Student: The target is a bacterial KTSC domain-containing protein: MHGLDSLSLAAAGYDAREKELTLAFRHGGIYRYFGVPRRAYRALMRAESKGQFFTGQIRGHYRFEKLDSP

The starting nanobody, numbered sequentially along its chain, is: QVQLVESGGGLVQAGGSLRLSCAVSGRTLSKSFIGWFRQAPGKEREFVAGIRWSDGSTYVADSAKGRFTISRDNAKNSVYLQMDSLKPEDTALYYCAALTRNFDFFEPDPVLFYYWGQGTQVTVSS

This is the structural model for those sequences.
Amino acid sequence: MHGLDSLSLAAAGYDAREKELTLAFRHGGIYRYFGVPRRAYRALMRAESKGQFFTGQIRGHYRFEKLDSP
Amino acid sequence: QVQLVESGGGLVQAGGSLRLSCAVSGRTLSKSFIGWFRQAPGKEREFVAGIRWSDGSTYVADSAKGRFTISRDNAKNSVYLQMDSLKPEDTALYYCAALTRNFDFFEPDPVLFYYWGQGTQVTVSS
Repeated sequence: MHGLDSLSLAAAGYDAREKELTLAFRHGGIYRYFGVPRRAYRALMRAESKGQFFTGQIRGHYRFEKLDSP
Repeated sequence: QVQLVESGGGLVQAGGSLRLSCAVSGRTLSKSFIGWFRQAPGKEREFVAGIRWSDGSTYVADSAKGRFTISRDNAKNSVYLQMDSLKPEDTALYYCAALTRNFDFFEPDPVLFYYWGQGTQVTVSS
């Protein structure tokens, strides 16, 4: 669990029309997740640990792509 | 597409003041957050202050609060960093950078900024 707790979000944005979640990680890149319902985004924003929420509820649950530029 | 040109750096004694300028050209100002970062030798680049162009909201890092003020001039497409009560610890290369992607939530981190100026040196002597 220690490696998972080291994830640090620098930014998040959500497009409700397209159901796209964009996440930027302090020591990684920027990623777009597809098919993310608004309720998942709202839960992420309310989470006490956004890194742990991402690992448990977002990572591996949605198709994604890494964006080439910020 | 976006170009950033810093100016106003130099040598100043502790307790002194400098005003940095960042001239921004290109087509994305209205959706941009313009920020100042600095990097001292052997250290990572760190956020100093920034301004959201659309509404003029400002954000200042704890290390600069009460000493540095950020402002903009819409007519000149410029952002200014007024640095007062300068300390030797403020010695660094100061960069202007633009974040143009729209985020609902962000903490200013270099990973978010695609456009960077070449930097202007600020040196504060004892």

Tutor: Every structure and every change in binding discussed here is a computed prediction, not a measurement.

Student: What happens with R101A and F106M together, in the binder's CDR3 loop?

Tutor: This variant underperforms the starting design in silico. Originally, Arg101 hydrogen-bonds to the backbone of the target's Ser69 and Pro70, and Phe106 rests on the target's Ala11. Alanine cannot make those side-chain bonds, but the variant has no reliable placement, and neither mutation can be blamed alone.

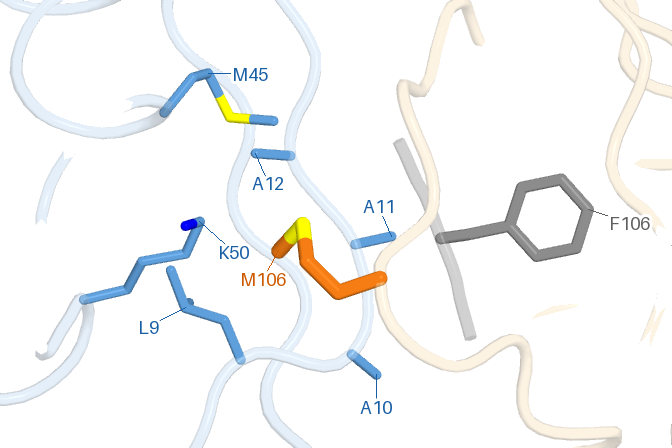
F106M near the target's Ala11 and Ala12, with the old side chain gray, the new one orange and target residues blue. Here and below, any dashes link polar atoms that lie close in one sampled model; the description keeps to bonds found in a majority of the models.

Student: What about D109H, also in CDR3?

Tutor: It is predicted to be strongly advantageous and becomes the best design so far. Asp109 lies against the target's Ala10 and forms a salt bridge with its Arg26, whereas histidine covers Ala10 and Ala11. The binder shifts, moving its Phe103 onto the target's Gly13 and Tyr14, while its Asp104 changes backbone partner from Ala12 to Tyr14. This new alignment along the target's strand may be worth more than the salt bridge.

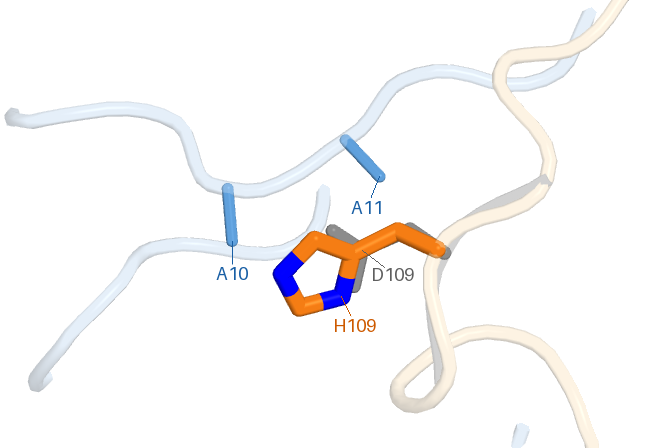
D109H by the target's Ala10 and Ala11, with the old binder laid onto the new pose.

Student: With His109 kept, how does Y114V do?

Tutor: The prediction is that it is damaging. Tyr114, toward the end of CDR3, lies against Ser69 and Pro70 at the end of the target chain. Valine touches only Pro70, so it is probably too short to cover both.

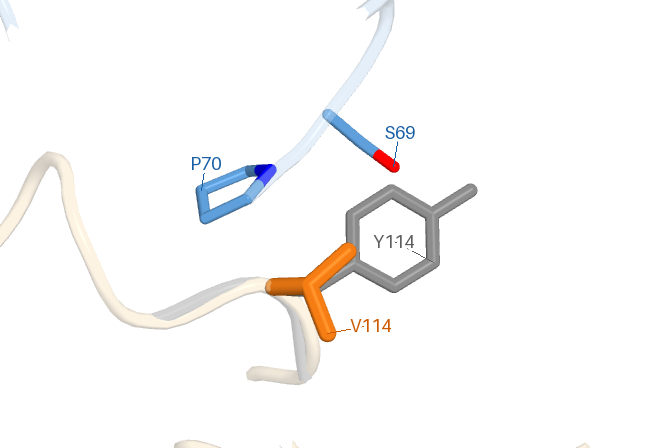
Y114V beside the target's Ser69 and Pro70.

Student: And Y114R at the same position?

Tutor: That outperforms the best design so far in silico and is carried forward. Arginine touches the target's Ser69 and Pro70 just as tyrosine does, so the contacts don't explain the gain. They do suggest that reach matters more here than an aromatic ring.

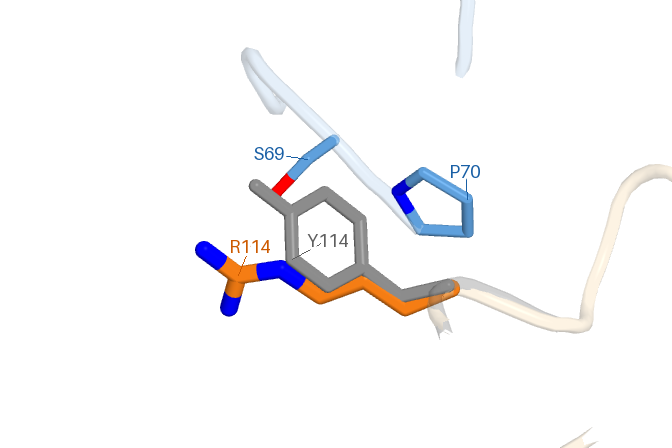
Y114R beside the target's Ser69 and Pro70.

Student: What comes of combining N102D and F105N in CDR3?

Tutor: The pair is predicted to be severely damaging. Position 102 only grazes the target either way. Phe105, however, makes a backbone hydrogen bond with the target's Tyr14 and leans on Arg38 and Tyr41 in a helix, while asparagine merely brushes Tyr41. The binder's Arg101 also loses its hydrogen bonds to the target's tail. Removing the ring may contribute, though the mutations aren't separated.

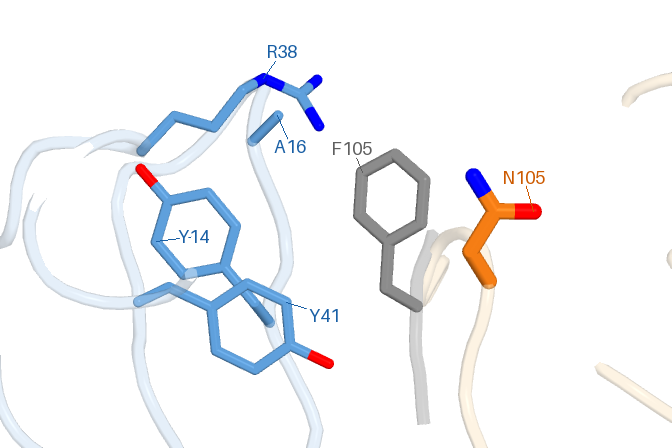
F105N among the target's Tyr14, Ala16, Arg38 and Tyr41.

Student: How about F105D alone?

Tutor: It underperforms in silico. Asp105 keeps the backbone bond to the target's Tyr14 and still meets Tyr41, now with a hydrogen bond, but loses Arg38 despite their opposite charges. The binder's Glu107 also gives up a bond to the target's Ala12 backbone. This helix surface seems to prefer a broad ring to a small charged group.

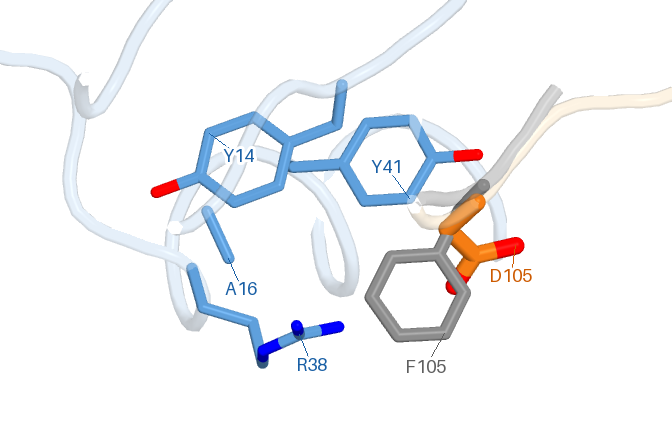
F105D among the target's Tyr14, Ala16, Arg38 and Tyr41.

Student: What does L112D do, further along CDR3?

Tutor: Heavy damage is predicted. Leu112 sits against the target's Ala11, and with aspartate the binder cannot be placed with confidence. An alanine methyl group offers a charge nothing to pair with, so burying one there is probably costly.

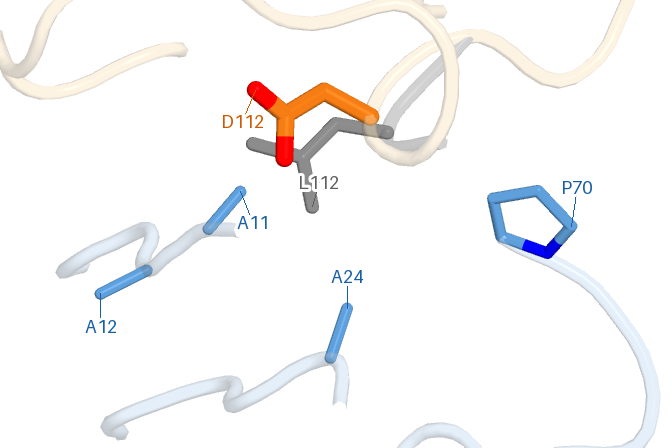
L112D near the target's Ala11 and Ala12, with the variant laid onto the earlier design's pose.

Student: And F106W?

Tutor: In silico, it underperforms the best design so far. Either ring only skims the target's Ala12, Gly13 and Tyr41. With tryptophan, though, the binder's Glu107 loses its hydrogen bonds to Ala12, and its Phe103 leaves Tyr14. The extra bulk may disturb neighbors in the loop while adding no useful contact.

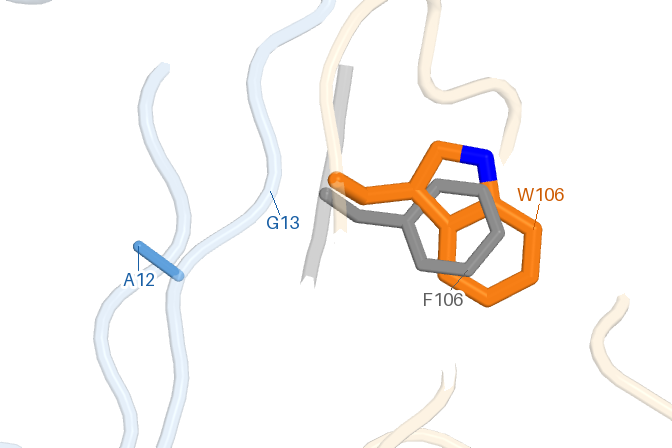
F106W near the target's Ala12 and Gly13.

Student: What is the result of F103Q?

Tutor: It is predicted to be very damaging. Phe103 in CDR3 covers the target's Gly13, Tyr14 and Thr22, whereas glutamine contacts Asp15 instead. The binder moves, and its Arg101 loses Leu67 and Ser69 on the target. Glycine leaves an open patch on the strand, which a flat nonpolar ring probably fills better than a flexible amide.

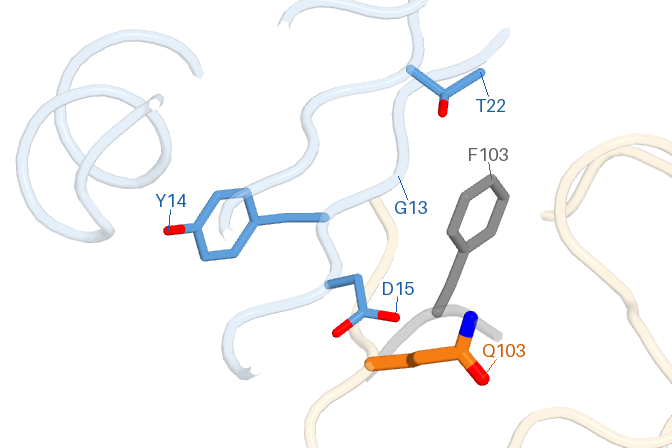
F103Q with the target's Gly13, Tyr14, Asp15 and Thr22.

Student: How do P108F and V111M fare together?

Tutor: This CDR3 pair is predicted to be advantageous, and both mutations join the best design so far. Val111 touches the target's Ala24, and the longer methionine extends to Phe25 and Arg26 as well. The binder's Glu107 also gains contact with the target's Ala11. Position 108 has no consistent target contact before or after. Methionine's reach is a plausible explanation, but Phe108 could help by reshaping the loop.

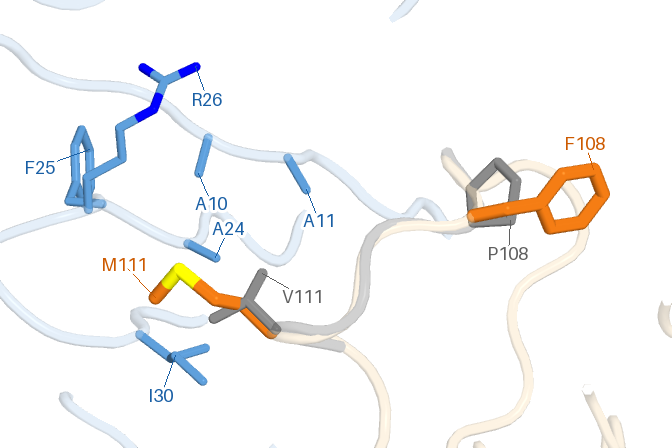
V111M and P108F with the target's Ala10, Ala11, Ala24, Phe25, Arg26 and Ile30.

Student: From there, what about R101Y with M111L?

Tutor: The variant underperforms badly in silico. Beforehand, Arg101 holds the target's Leu67, Ser69 and Pro70, and Met111 spans Ala24 to Arg26. No dependable binding position emerges afterward, so there are no new contacts to compare and no way to divide the blame.

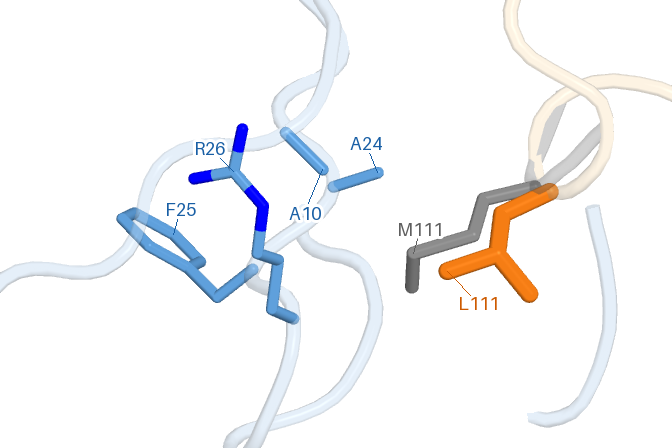
M111L near the target's Ala24, Phe25 and Arg26, with the variant laid onto the earlier design's pose.

Student: What happens with F113L?

Tutor: It is predicted to be highly damaging, although both side chains only graze the target's Pro70. The difference appears at the binder's Arg101, which leaves Ser69 and Pro70 for salt bridges with the target's Asp15 and Glu20. Phe113 may support the CDR3 shape that points Arg101 toward the tail.

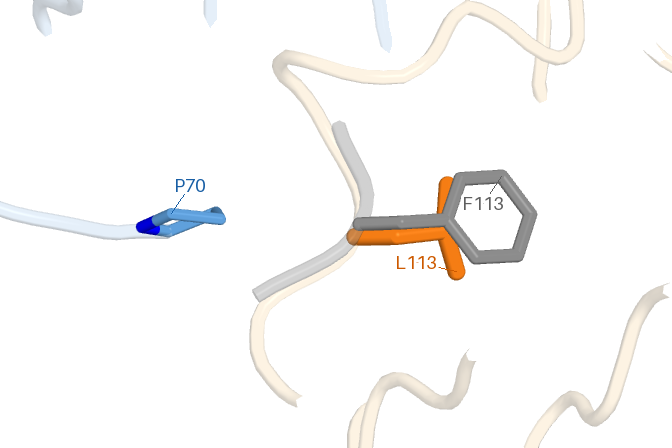
F113L near the target's Pro70.

Student: And L112K?

Tutor: That too underperforms by a wide margin in silico. Leucine's contact with the target's Ala11 gives way to a complex too uncertain to interpret. With both charges faring poorly, this spot probably needs a nonpolar side chain.

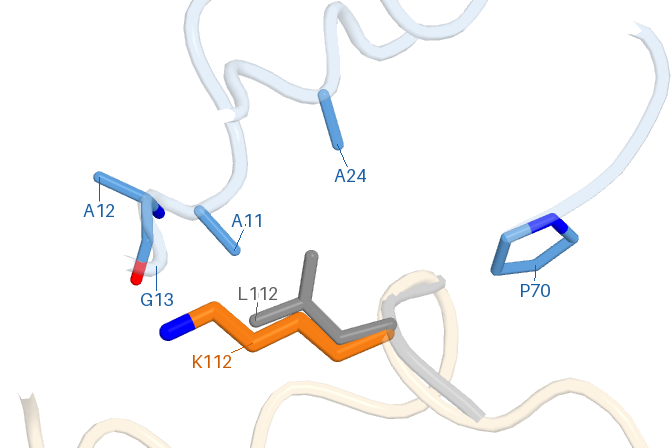
L112K near the target's Ala11 and Ala12, with the variant laid onto the earlier design's pose.

Student: What about F103Y together with F105L?

Tutor: Together they are predicted to be severely damaging. Tyr103 stays on the target's Gly13 and Tyr14 and adds hydrogen bonds to Thr22 and Arg32. Leu105 loses phenylalanine's backbone bond to Tyr14 and its hold on the helix, only brushing Tyr41. The binder's Arg101 again leaves the target's tail. The new bonds apparently don't compensate, though either mutation could be responsible.

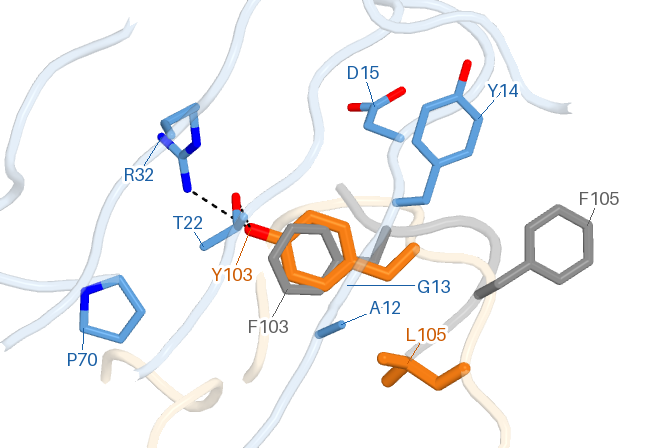
F103Y and F105L with the target's Gly13, Tyr14, Thr22 and Arg32.

Student: How does M111A do?

Tutor: It underperforms sharply in silico. Where methionine covers the target's Ala24, Phe25 and Arg26, alanine makes only faint contact with Arg26 and Pro70. The binder slips, with its Phe103 returning to the target's Ala11 and Ala12 and its Asp104 losing the backbone bond to Tyr14. Methionine's length probably helps hold the alignment.

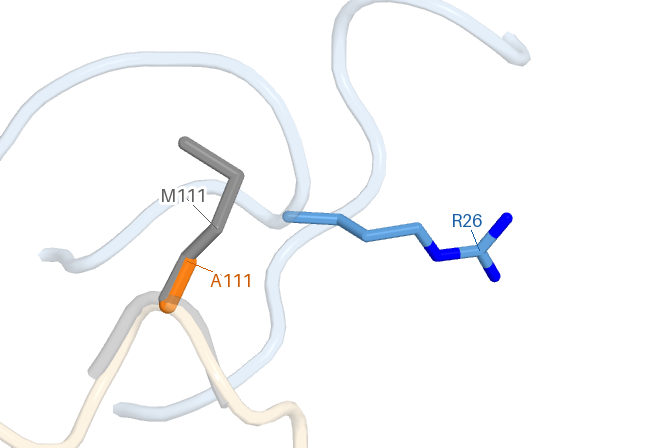
M111A near the target's Arg26, with the old binder laid onto the new pose.

Student: What of R101N combined with F113I?

Tutor: This combination is predicted to be very damaging. Asn101 replaces arginine's like-charge approach to the target's Arg32 with a hydrogen bond and still bonds to the Pro70 backbone, but loses Leu67 and Ser69. Ile113, like phenylalanine, only skims Pro70, and the binder's Glu107 loosens from the target's strand. Shorter reach at 101 and weaker support at 113 could both contribute.

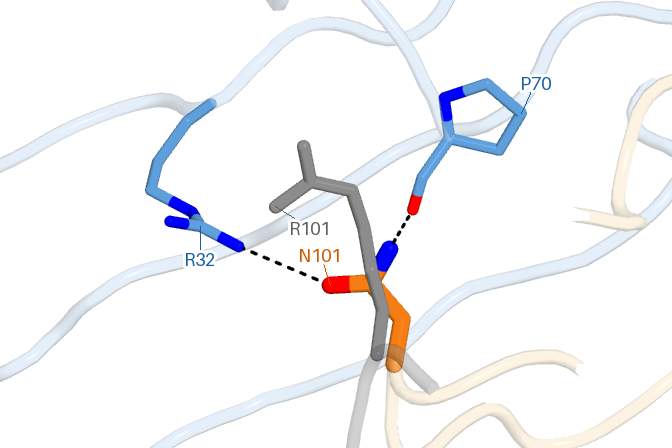
R101N by the target's Arg32 and Pro70, with the old binder laid onto the new pose.

Student: And N102R?

Tutor: Large damage is predicted. Asn102 lightly touches the target's Asp15 and Arg17, and arginine only brushes Gly13. Yet the binder's Phe103 and Asp104 slide from the target's Tyr14 back toward Ala12. Direct contacts explain little, so asparagine may matter for the loop's shape.

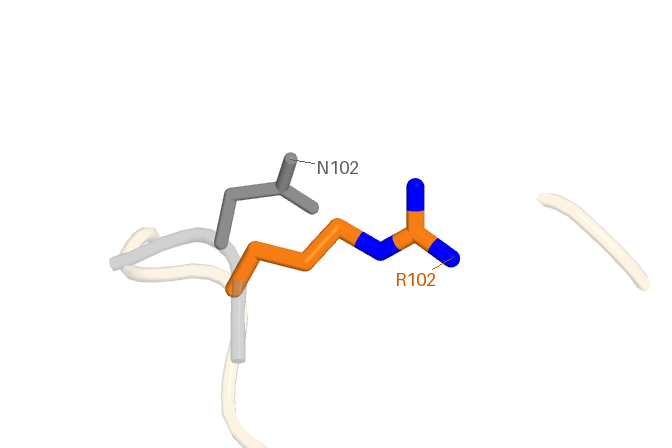
N102R, with the old binder laid onto the new pose and no target residue close enough to draw.

Student: What does R101Y do on its own?

Tutor: It greatly underperforms in silico, even with Met111 in place. Tyrosine keeps contact with the target's Leu67 and hydrogen-bonds to Arg32, but loses arginine's bonds to the Ser69 and Pro70 backbone. The binder's Asp104 again slips from the target's Tyr14 to Ala12. Arginine's long reach and hydrogen-bond donors seem to outweigh the cost of a nearby positive charge.

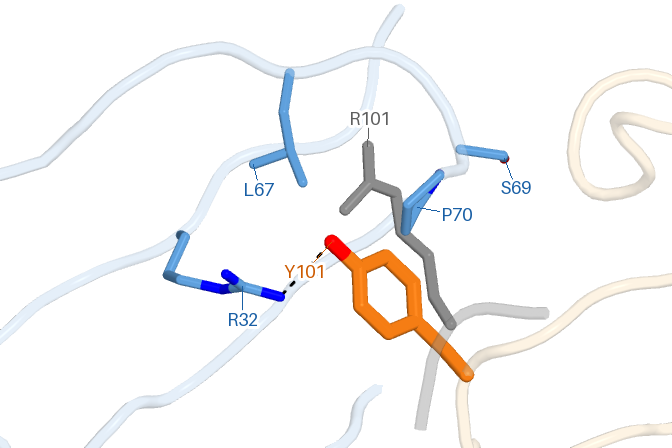
R101Y among the target's Arg32, Leu67, Ser69 and Pro70, with the old binder laid onto the new pose.

Student: Which design is best overall?

Tutor: The one carrying P108F, D109H, V111M and Y114R. It far outperforms the start in silico, with a confidently predicted interface, and its sequence is: QVQLVESGGGLVQAGGSLRLSCAVSGRTLSKSFIGWFRQAPGKEREFVAGIRWSDGSTYVADSAKGRFTISRDNAKNSVYLQMDSLKPEDTALYYCAALTRNFDFFEFHPMLFRYWGQGTQVTVSS

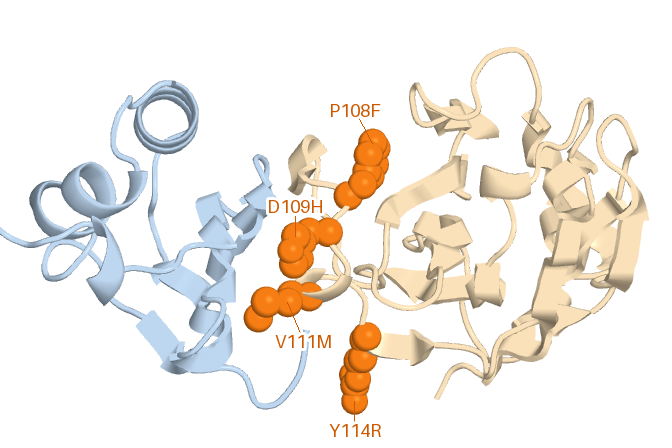
The final complex, with the target pale blue, the binder pale orange and side chains that differ from the start as orange spheres.

Student: So what does this target want from a binder?

Tutor: The predictions favor a CDR3 laid along the target's strand, with the binder's Asp104 and Phe105 making backbone hydrogen bonds to Tyr14, and its Glu107 to Ala12. Phenylalanine is favored at 103, over the target's Gly13, and at 105, against Arg38 and Tyr41. The target's Ala10 and Ala11 suit His109 and a nonpolar Leu112, while Ala24 to Arg26 suit a long Met111. At the target's tail, the predictions favor arginine at both 101 and 114, each hydrogen-bonding to Ser69 in the final design.

They also favor keeping the binder's Asn102, Phe106 and Phe113, which hardly touch the target but may shape the loop. They argue against charge at 112, small side chains at 111 or 114, polar replacements for the rings at 103 and 105, and new salt bridges or hydrogen bonds that come at the expense of the strand pairing or the hold on the tail.